# Nanobody mutations against a thioredoxin family protein

The target is a thioredoxin family protein from an unclassified Anaeromyxobacter.

Target sequence: LPALGALAAAPAPTASGPALVELVSRSCPICRSMEPVVAEAERGCPGAHVRRRLVEEPEGAALARRHAVRGVPTFLVLDGAGRELRRLVGAQPVDALTDALQLATGRICDARPVKGREPARGG

Starting nanobody, numbered sequentially along the chain: EVQLVESGGGLVQAGESLRLSCAASGSISSDAVWGWYRQPPGKQREGVAAIASLDITIYAESVKGRFAISKANAKNTVYLQMNSLRPEDTAVYYCKVTQGASYYWGQGTQVTVSS

This is the structural model for those sequences.
């Protein structure tokens, strides 16, 4: 039964689809302020999670280098091959993270609640 | 300061098709996410379809196989082709664009599917 041989080939499973990765650093107040916003977005997209990676650690550093990330926090939506589908830089509203999680999961997240217009209001 | 204008709604019979358009009146980056949402009578707004960079598309289960989202970057326009329409598809359809820290909603277009 050759099914067991396939297990030996799976030690490099890419994410089972696009992933949302948040690059952060240990000393990043904006990154910490994003924690409740990320949690809210995850609640609106059951089963979806933001993968947090420190740029001071090997995996985070490699991602930052590969994607030319120049600041934190930076959110990357990656496909299963690690290609960048979308990037969000700096503090983000929950709506933007929800859209990113939709890409990461391949599912439409619930758009509720819709509270109003864009957060970057003119003057 | 992007403005979104939906068009293409109307009254149709069950089984027929409609194509919605959403045109943006401002600069939209190629990595923006466009989405269609709908609000059925007396219900909460719900997501229908989304399209992002590299033409990645996502659909609600209730519309998979019947609806198709597409975009024309040169026209700053996203489309929703709605085939095999059902009375349950009756709703106001809204376009949404997200880019960077900003997001924008259109004013909506009514789709009514009679049985």
């Amino acid at each position: 039964l050759p099914a067991l041989g396939a297990l030996a080939a799976a030690p490099a499973p890419t994410a089972s689809g696009p992933a949302l990765v948040e690059l952060v650093s240990r000393s990043c107040p904006i990154c910490r302020s994003m924690e409740p916003v990320v949690a809210e977005a995850e609640r609106g997209c059951p089963g979806a999670h933001v993968r947090r990676r420190l740029v001071e650690e090997p995996e985070g550093a490699a991602l930052a280098r590969r994607h030319a990330v120049r600041g934190v926090p930076t959110f990357l939506v990656l496909d299963g091959a690690g290609r960048e589908l979308r990037r969000l830089v700096g503090a983000q509203p929950v709506d933007a993270l929800t859209d990113a999680l939709q890409l990461a999961t391949g599912r439409i997240c619930d758009a509720r609640p819709v509270k109003g217009r864009e957060p970057a209001r003119g003057g | 300061e992007v403005q979104l204008v939906e068009s293409g709604g109307g009254l149709v019979q069950a089984g027929e098709s409609l194509r919605l358009s959403c045109a943006a009146s401002g600069s939209i980056s190629s990595d923006a996410v466009w989405g269609w949402y709908r609000q059925p009578p007396g219900k909460q707004r719900e997501g229908v379809a989304a399209i992002a960079s590299l033409d990645i598309t996502i659909y609600a289960e209730s519309v998979k196989g019947r609806f198709a989202i597409s975009k024309a970057n040169a026209k700053n326009t996203v489309y929703l082709q709605m085939n095999s329409l059902r009375p349950e598809d009756t709703a106001v359809y809204y376009c949404k664009v997200t880019q960077g820290a900003s997001y924008y909603w259109g004013q909506g277009t009514q789709v009514t599917v009679s049985s």

Binding has not been measured, and all structures and effects here come from a model that predicts structure.

## The CDR loops

What happens when the binder takes L54->I in CDR2 together with A101->V in CDR3? The starting design has no reliable pose, so neither old residue has contacts to assign.

Prediction: This variant is superior by the score and becomes the reference, the best design so far. V101 rests against target P93, while I54 makes no consistent contact. Valine on proline is a sensible nonpolar pairing, but neither mutation can be credited alone.

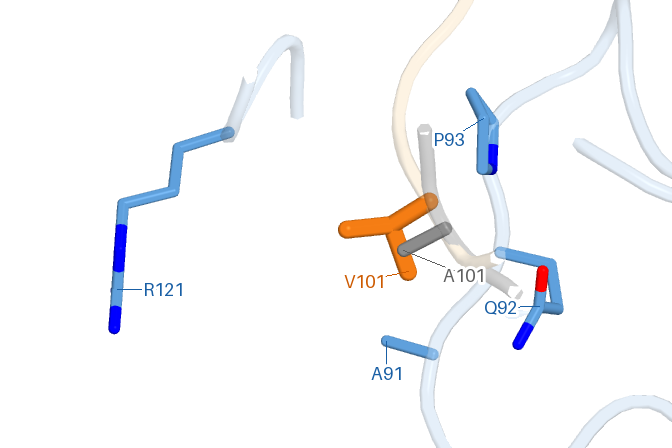
A101->V near target Q92 and P93, with the old side chain gray, the new one orange and target residues blue. In every panel, a dashed line is a polar contact in that particular model; some don't hold up in repeat predictions, and the text doesn't count them.

Can CDR3 take T98->Y? The threonine lies against target A96 and hydrogen-bonds to D99.

Prediction: By the score, the variant is inferior. It has no dependable pose, perhaps because the ring cannot fit where a small hydroxyl side chain sits.

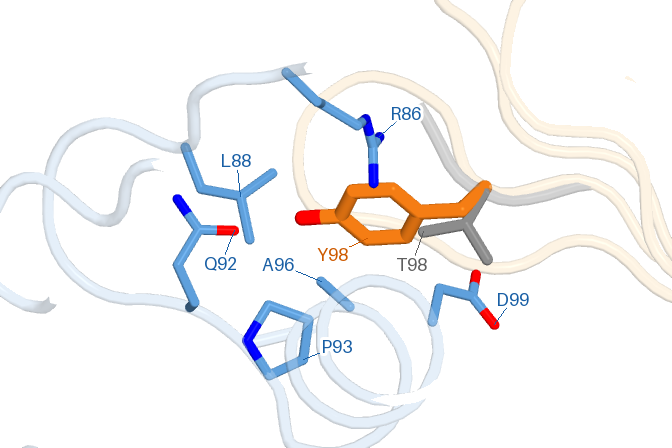
T98->Y laid onto the earlier pose, with target A96 and D99.

How about I58->L in CDR2? The isoleucine nestles among target Q102, L103, G106, R107 and I108.

Prediction: The score is about level, and I58 stays. Leucine keeps these contacts except R107, and binder R45 picks up target V114. Either nonpolar isomer seems to fill the site.

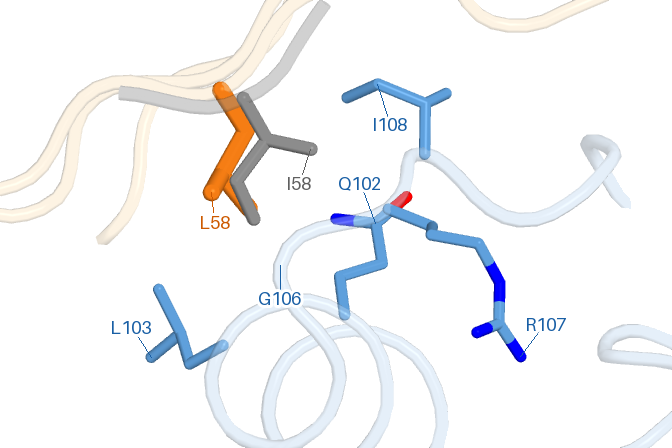
I58->L among target Q102, L103, G106, R107 and I108.

What does V33->Y do in CDR1, where the valine touches target D99?

Prediction: Far superior by the score, this variant becomes the reference. The pose shifts, Y33 keeps the D99 contact and hydrogen-bonds to target Q102, and binder K96 forms a salt bridge with target D95. Tyrosine's reach and hydroxyl probably suit this polar face of the helix.

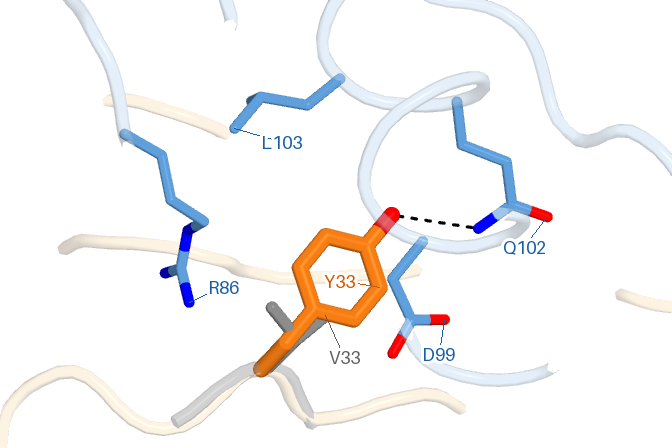
V33->Y with target D99 and Q102, the old binder laid onto the new pose.

## CDR3 and the target's acidic helix

What follows from K96->Y? The binder's lysine lies against target D95 and pairs with its charge.

Prediction: The result is inferior by the score. In an altered pose, Y96 packs against and hydrogen-bonds to target R112, and binder W105 meets target R117. These gains apparently cannot replace the salt bridge.

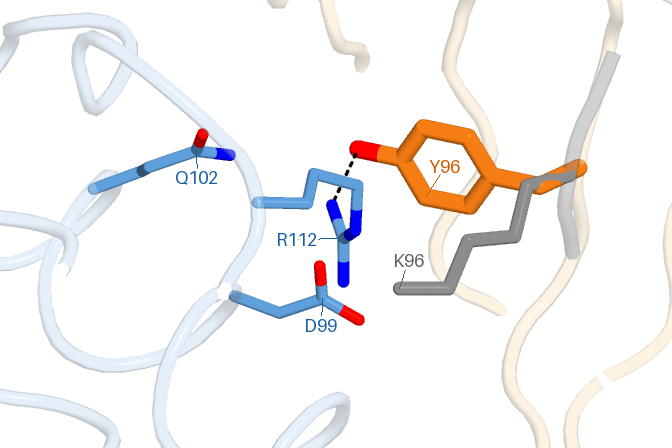
K96->Y with target D99 and R112, the old binder laid onto the new pose.

Binder Y103 leans on target D95. How does Y103->H fare?

Prediction: Histidine is inferior by the score. It touches target P93 as well as D95, so the contacts alone do not explain the drop.

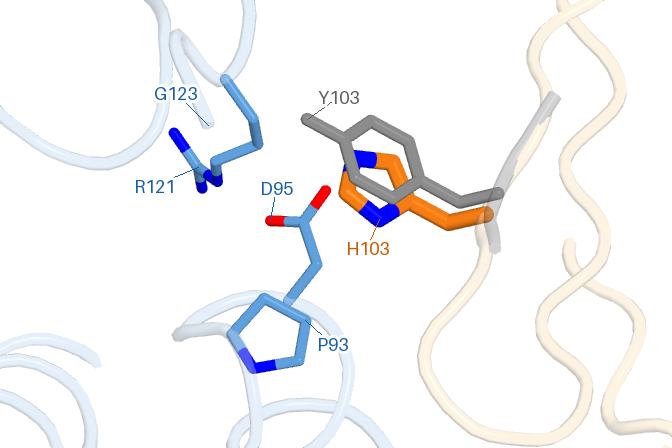
Y103->H beside target P93 and D95.

And Y103->I, replacing the same ring beside target D95?

Prediction: The score rates this variant superior, making it the reference. I103 still touches D95, though the pose moves and binder K96 loses its bridge to that aspartate. A branched aliphatic side chain may fit better than a ring, but the contacts give no clear reason.

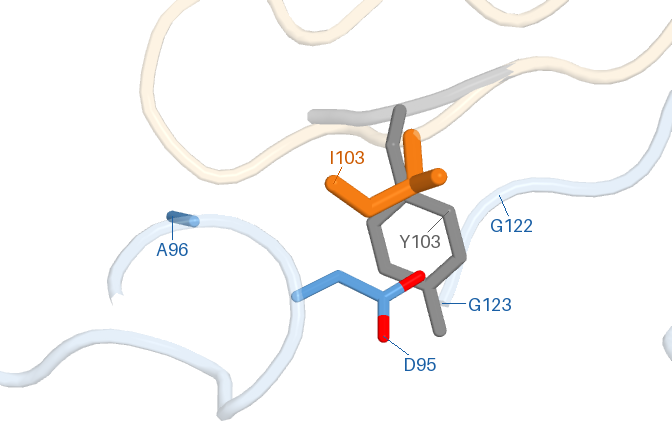
Y103->I near target D95 and A96, the old binder laid onto the new pose.

Binder K96 now forms a salt bridge with target D99. What comes of K96->S?

Prediction: Serine is far inferior by the score. It has no stable contact, although binder Y37 gains packing and a hydrogen bond with target R112. Short and neutral, serine presumably cannot serve the aspartates as lysine does.

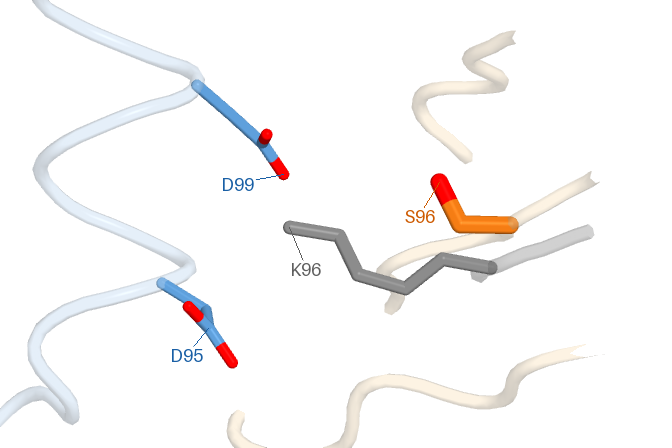
K96->S with target D95 and D99.

What if T98->H and I103->V come together? The threonine contacts target A96 and hydrogen-bonds to D99, while the isoleucine touches D95.

Prediction: The pair is inferior by the score. H98 hydrogen-bonds to target R86 and touches L88 and A96, V103 keeps D95, and binder I54 and I56 reach target L85. Losing the bond to D99 may matter, but the two mutations cannot be separated.

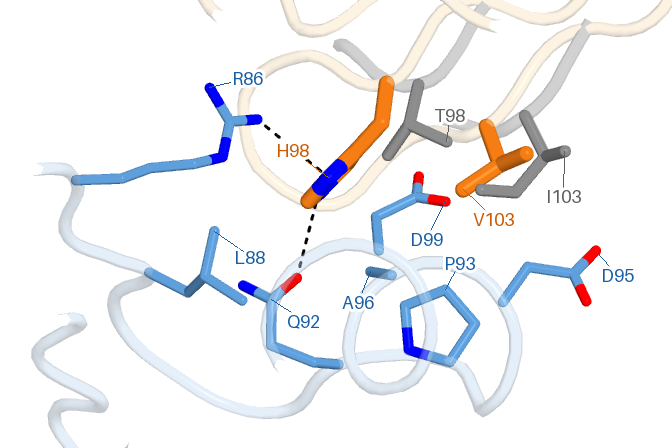
T98->H and I103->V with target R86, L88, D95, A96 and D99.

## CDR2 and its contact patches

How does I58->A turn out, given that the isoleucine spans target Q102, L103 and G106 to I108?

Prediction: By the score it is far inferior. Alanine keeps the loop contacts but loses Q102 and L103, and the pose shifts, bringing binder Y33 against target L103. Since leucine is tolerated, nonpolar bulk is probably what counts here.

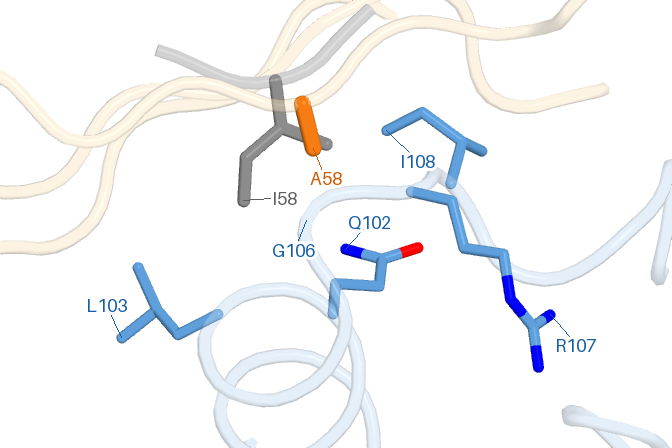
I58->A among target Q102, L103, G106, R107 and I108.

Binder I54 has no lasting contact with the target. What does I54->N bring?

Prediction: Asparagine is superior by the score and enters the reference. It only grazes target L85, but the pose adjusts so that binder I56 packs against L85 and K96 regains its bridge to target D95. The benefit may be indirect, with a polar residue suiting a largely exposed position.

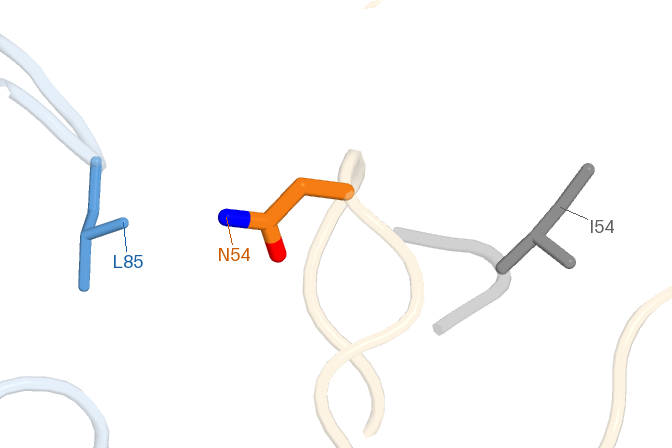
I54->N near target L85, the old binder laid onto the new pose.

## Loop positions around the helix and strand

What about G100->V in CDR3, where the glycine just brushes target Q92?

Prediction: This variant is far inferior by the score. V100 finds no steady partner, and neighboring V101 loses target P93. Glycine may allow a loop shape that valine resists.

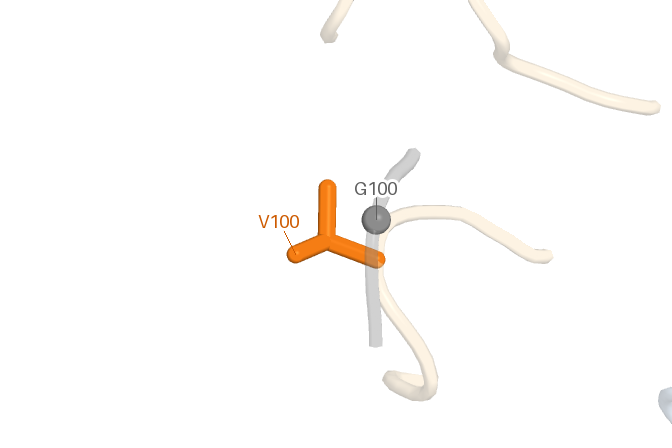
G100->V, with no target residue close enough to draw.

Binder Y33 now packs against target R86 and D99, and hydrogen-bonds to Q102 and the D99 backbone. How does Y33->N compare?

Prediction: The score marks it far inferior. N33 retains only packing with D99. As the pose shifts, binder S53 hydrogen-bonds to target R86, but binder I58 loses target L103 and A60 loses I108. Polarity without reach seems insufficient.

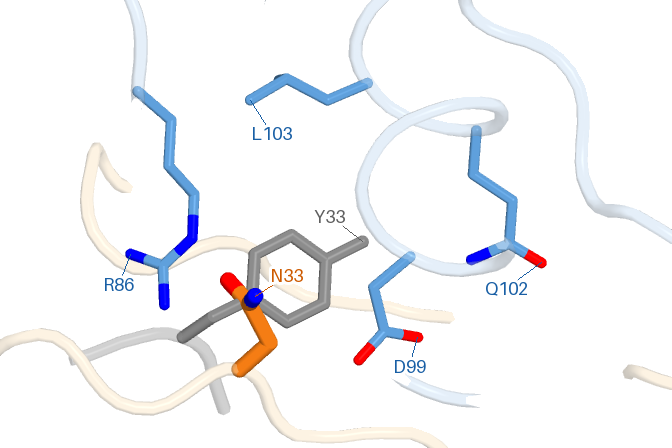
Y33->N with target R86, D99, Q102 and L103.

What does Y33->V do to that same network, returning to the starting residue?

Prediction: Valine is also far inferior by the score. It touches target R86 and D99 in a changed pose, and binder W105 meets target P119, but both hydrogen bonds are gone. Tyrosine likely succeeds by combining a long ring with a hydroxyl.

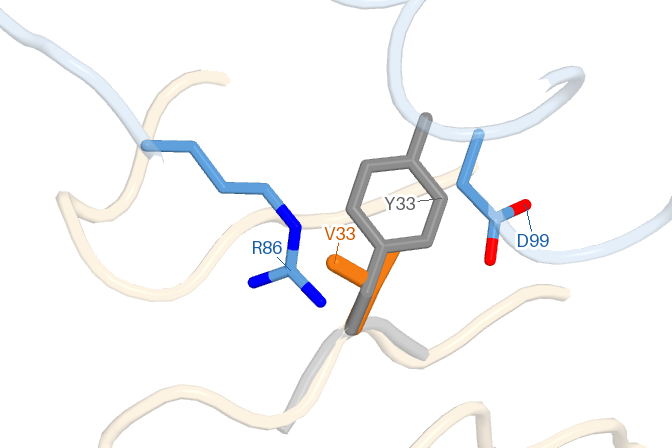
Y33->V with target R86 and D99, the old binder laid onto the new pose.

How do S53->Y in CDR2 and G100->W in CDR3 fare together? The old residues lightly touch target R86 and Q92, respectively.

Prediction: The combination is far inferior by the score. Y53 packs against target L85 and hydrogen-bonds to its backbone, while W100 skims Q92 and A96. The pose moves, costing binder Y33 its R86 contact and K96 its D95 bridge. The earlier valine result casts suspicion on replacing G100, though neither mutation is isolated.

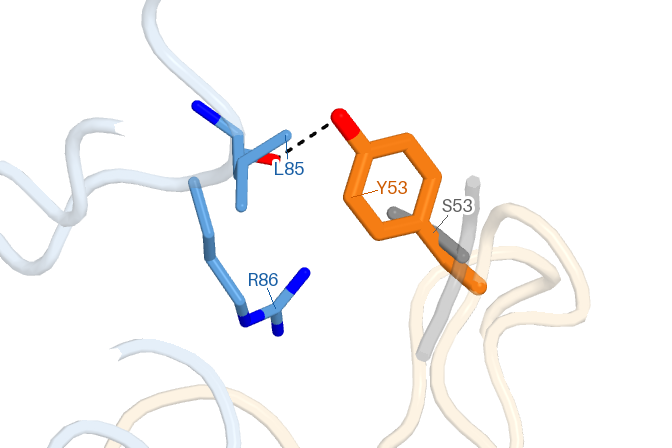
S53->Y beside target L85 and R86.

## Beside target I108 and the aspartates

Does Y59->L in CDR2 make a difference? The tyrosine has only a glancing contact with target I108.

Prediction: The two are comparable by the score, and Y59 stays. Leucine touches I108 just as lightly, suggesting a peripheral position.

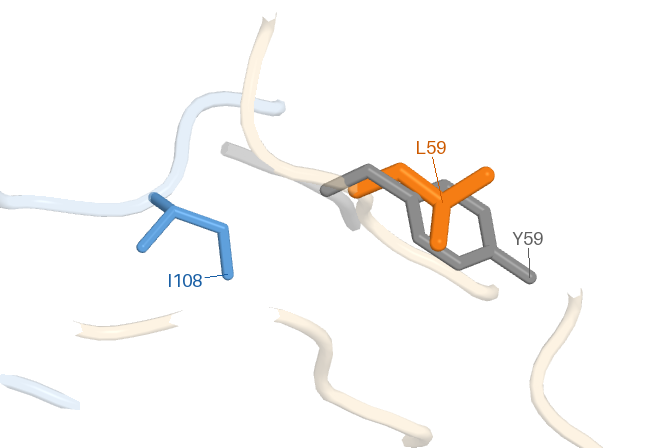
Y59->L near target I108.

What of A50->L in CDR2, where the alanine barely reaches target Q102 and I108?

Prediction: Leucine proves far inferior by the score. Its own contacts stay faint, while binder Y33 loses its hydrogen bond to target Q102 and K96 its bridge to D95. The extra bulk probably disturbs nearby interactions.

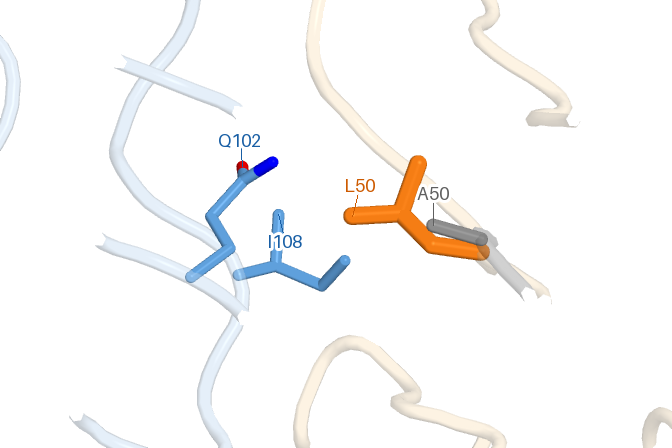
A50->L near target Q102 and I108.

Binder K96 bridges both target D95 and D99 in this reference. What is the effect of K96->E?

Prediction: By the score, glutamate is far inferior. Its negative charge sits near D99 and the pose shifts, with binder Y37 packing against and hydrogen-bonding to target R112. Repulsion may contribute, but the neutral replacements also fall short, pointing to a need for positive charge.

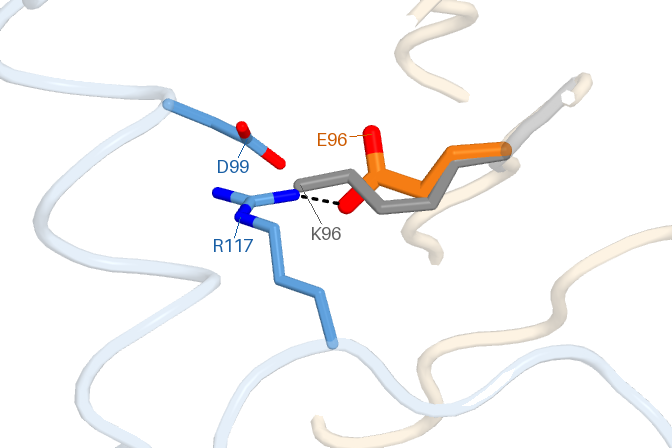
K96->E with target D99 and R117, the old binder laid onto the new pose.

## The whole interface

The best design carries V33->Y, L54->N (by way of isoleucine), A101->V and Y103->I. It is far superior to the start by the score, with a confidently predicted interface.

Final sequence: EVQLVESGGGLVQAGESLRLSCAASGSISSDAYWGWYRQPPGKQREGVAAIASNDITIYAESVKGRFAISKANAKNTVYLQMNSLRPEDTAVYYCKVTQGVSIYWGQGTQVTVSS

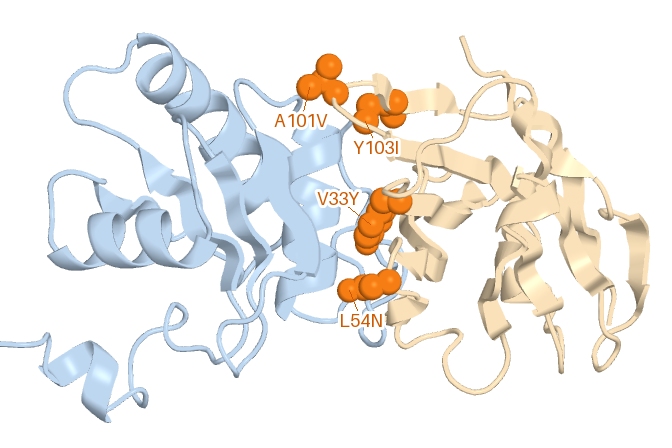
The final complex, target pale blue and binder pale orange, with side chains that differ from the start as orange spheres.

What does this target want from a binder? Along its acidic helix, the predictions favor a positive K96 for D95 and D99, a small hydroxyl-bearing T98 for A96 and D99, and a tyrosine at 33 that reaches R86, D99 and Q102. They also favor nonpolar bulk, isoleucine or leucine, at binder position 58, beside target L103 and I108. Binder V101 and I103 cover target P93, and polar N54 suits the edge.

Other modelled contacts are not tested by mutation: binder A52 and I56 meet target L103, D31 hydrogen-bonds to R86, and framework K43, E46, G47 and A60 engage target E118, R112, D110 and I108, respectively.

The predictions argue against removing the charge at binder position 96, shrinking 33 or 58, or enlarging A50, T98 or G100. New contacts often fail to compensate when the interactions along the helix are lost.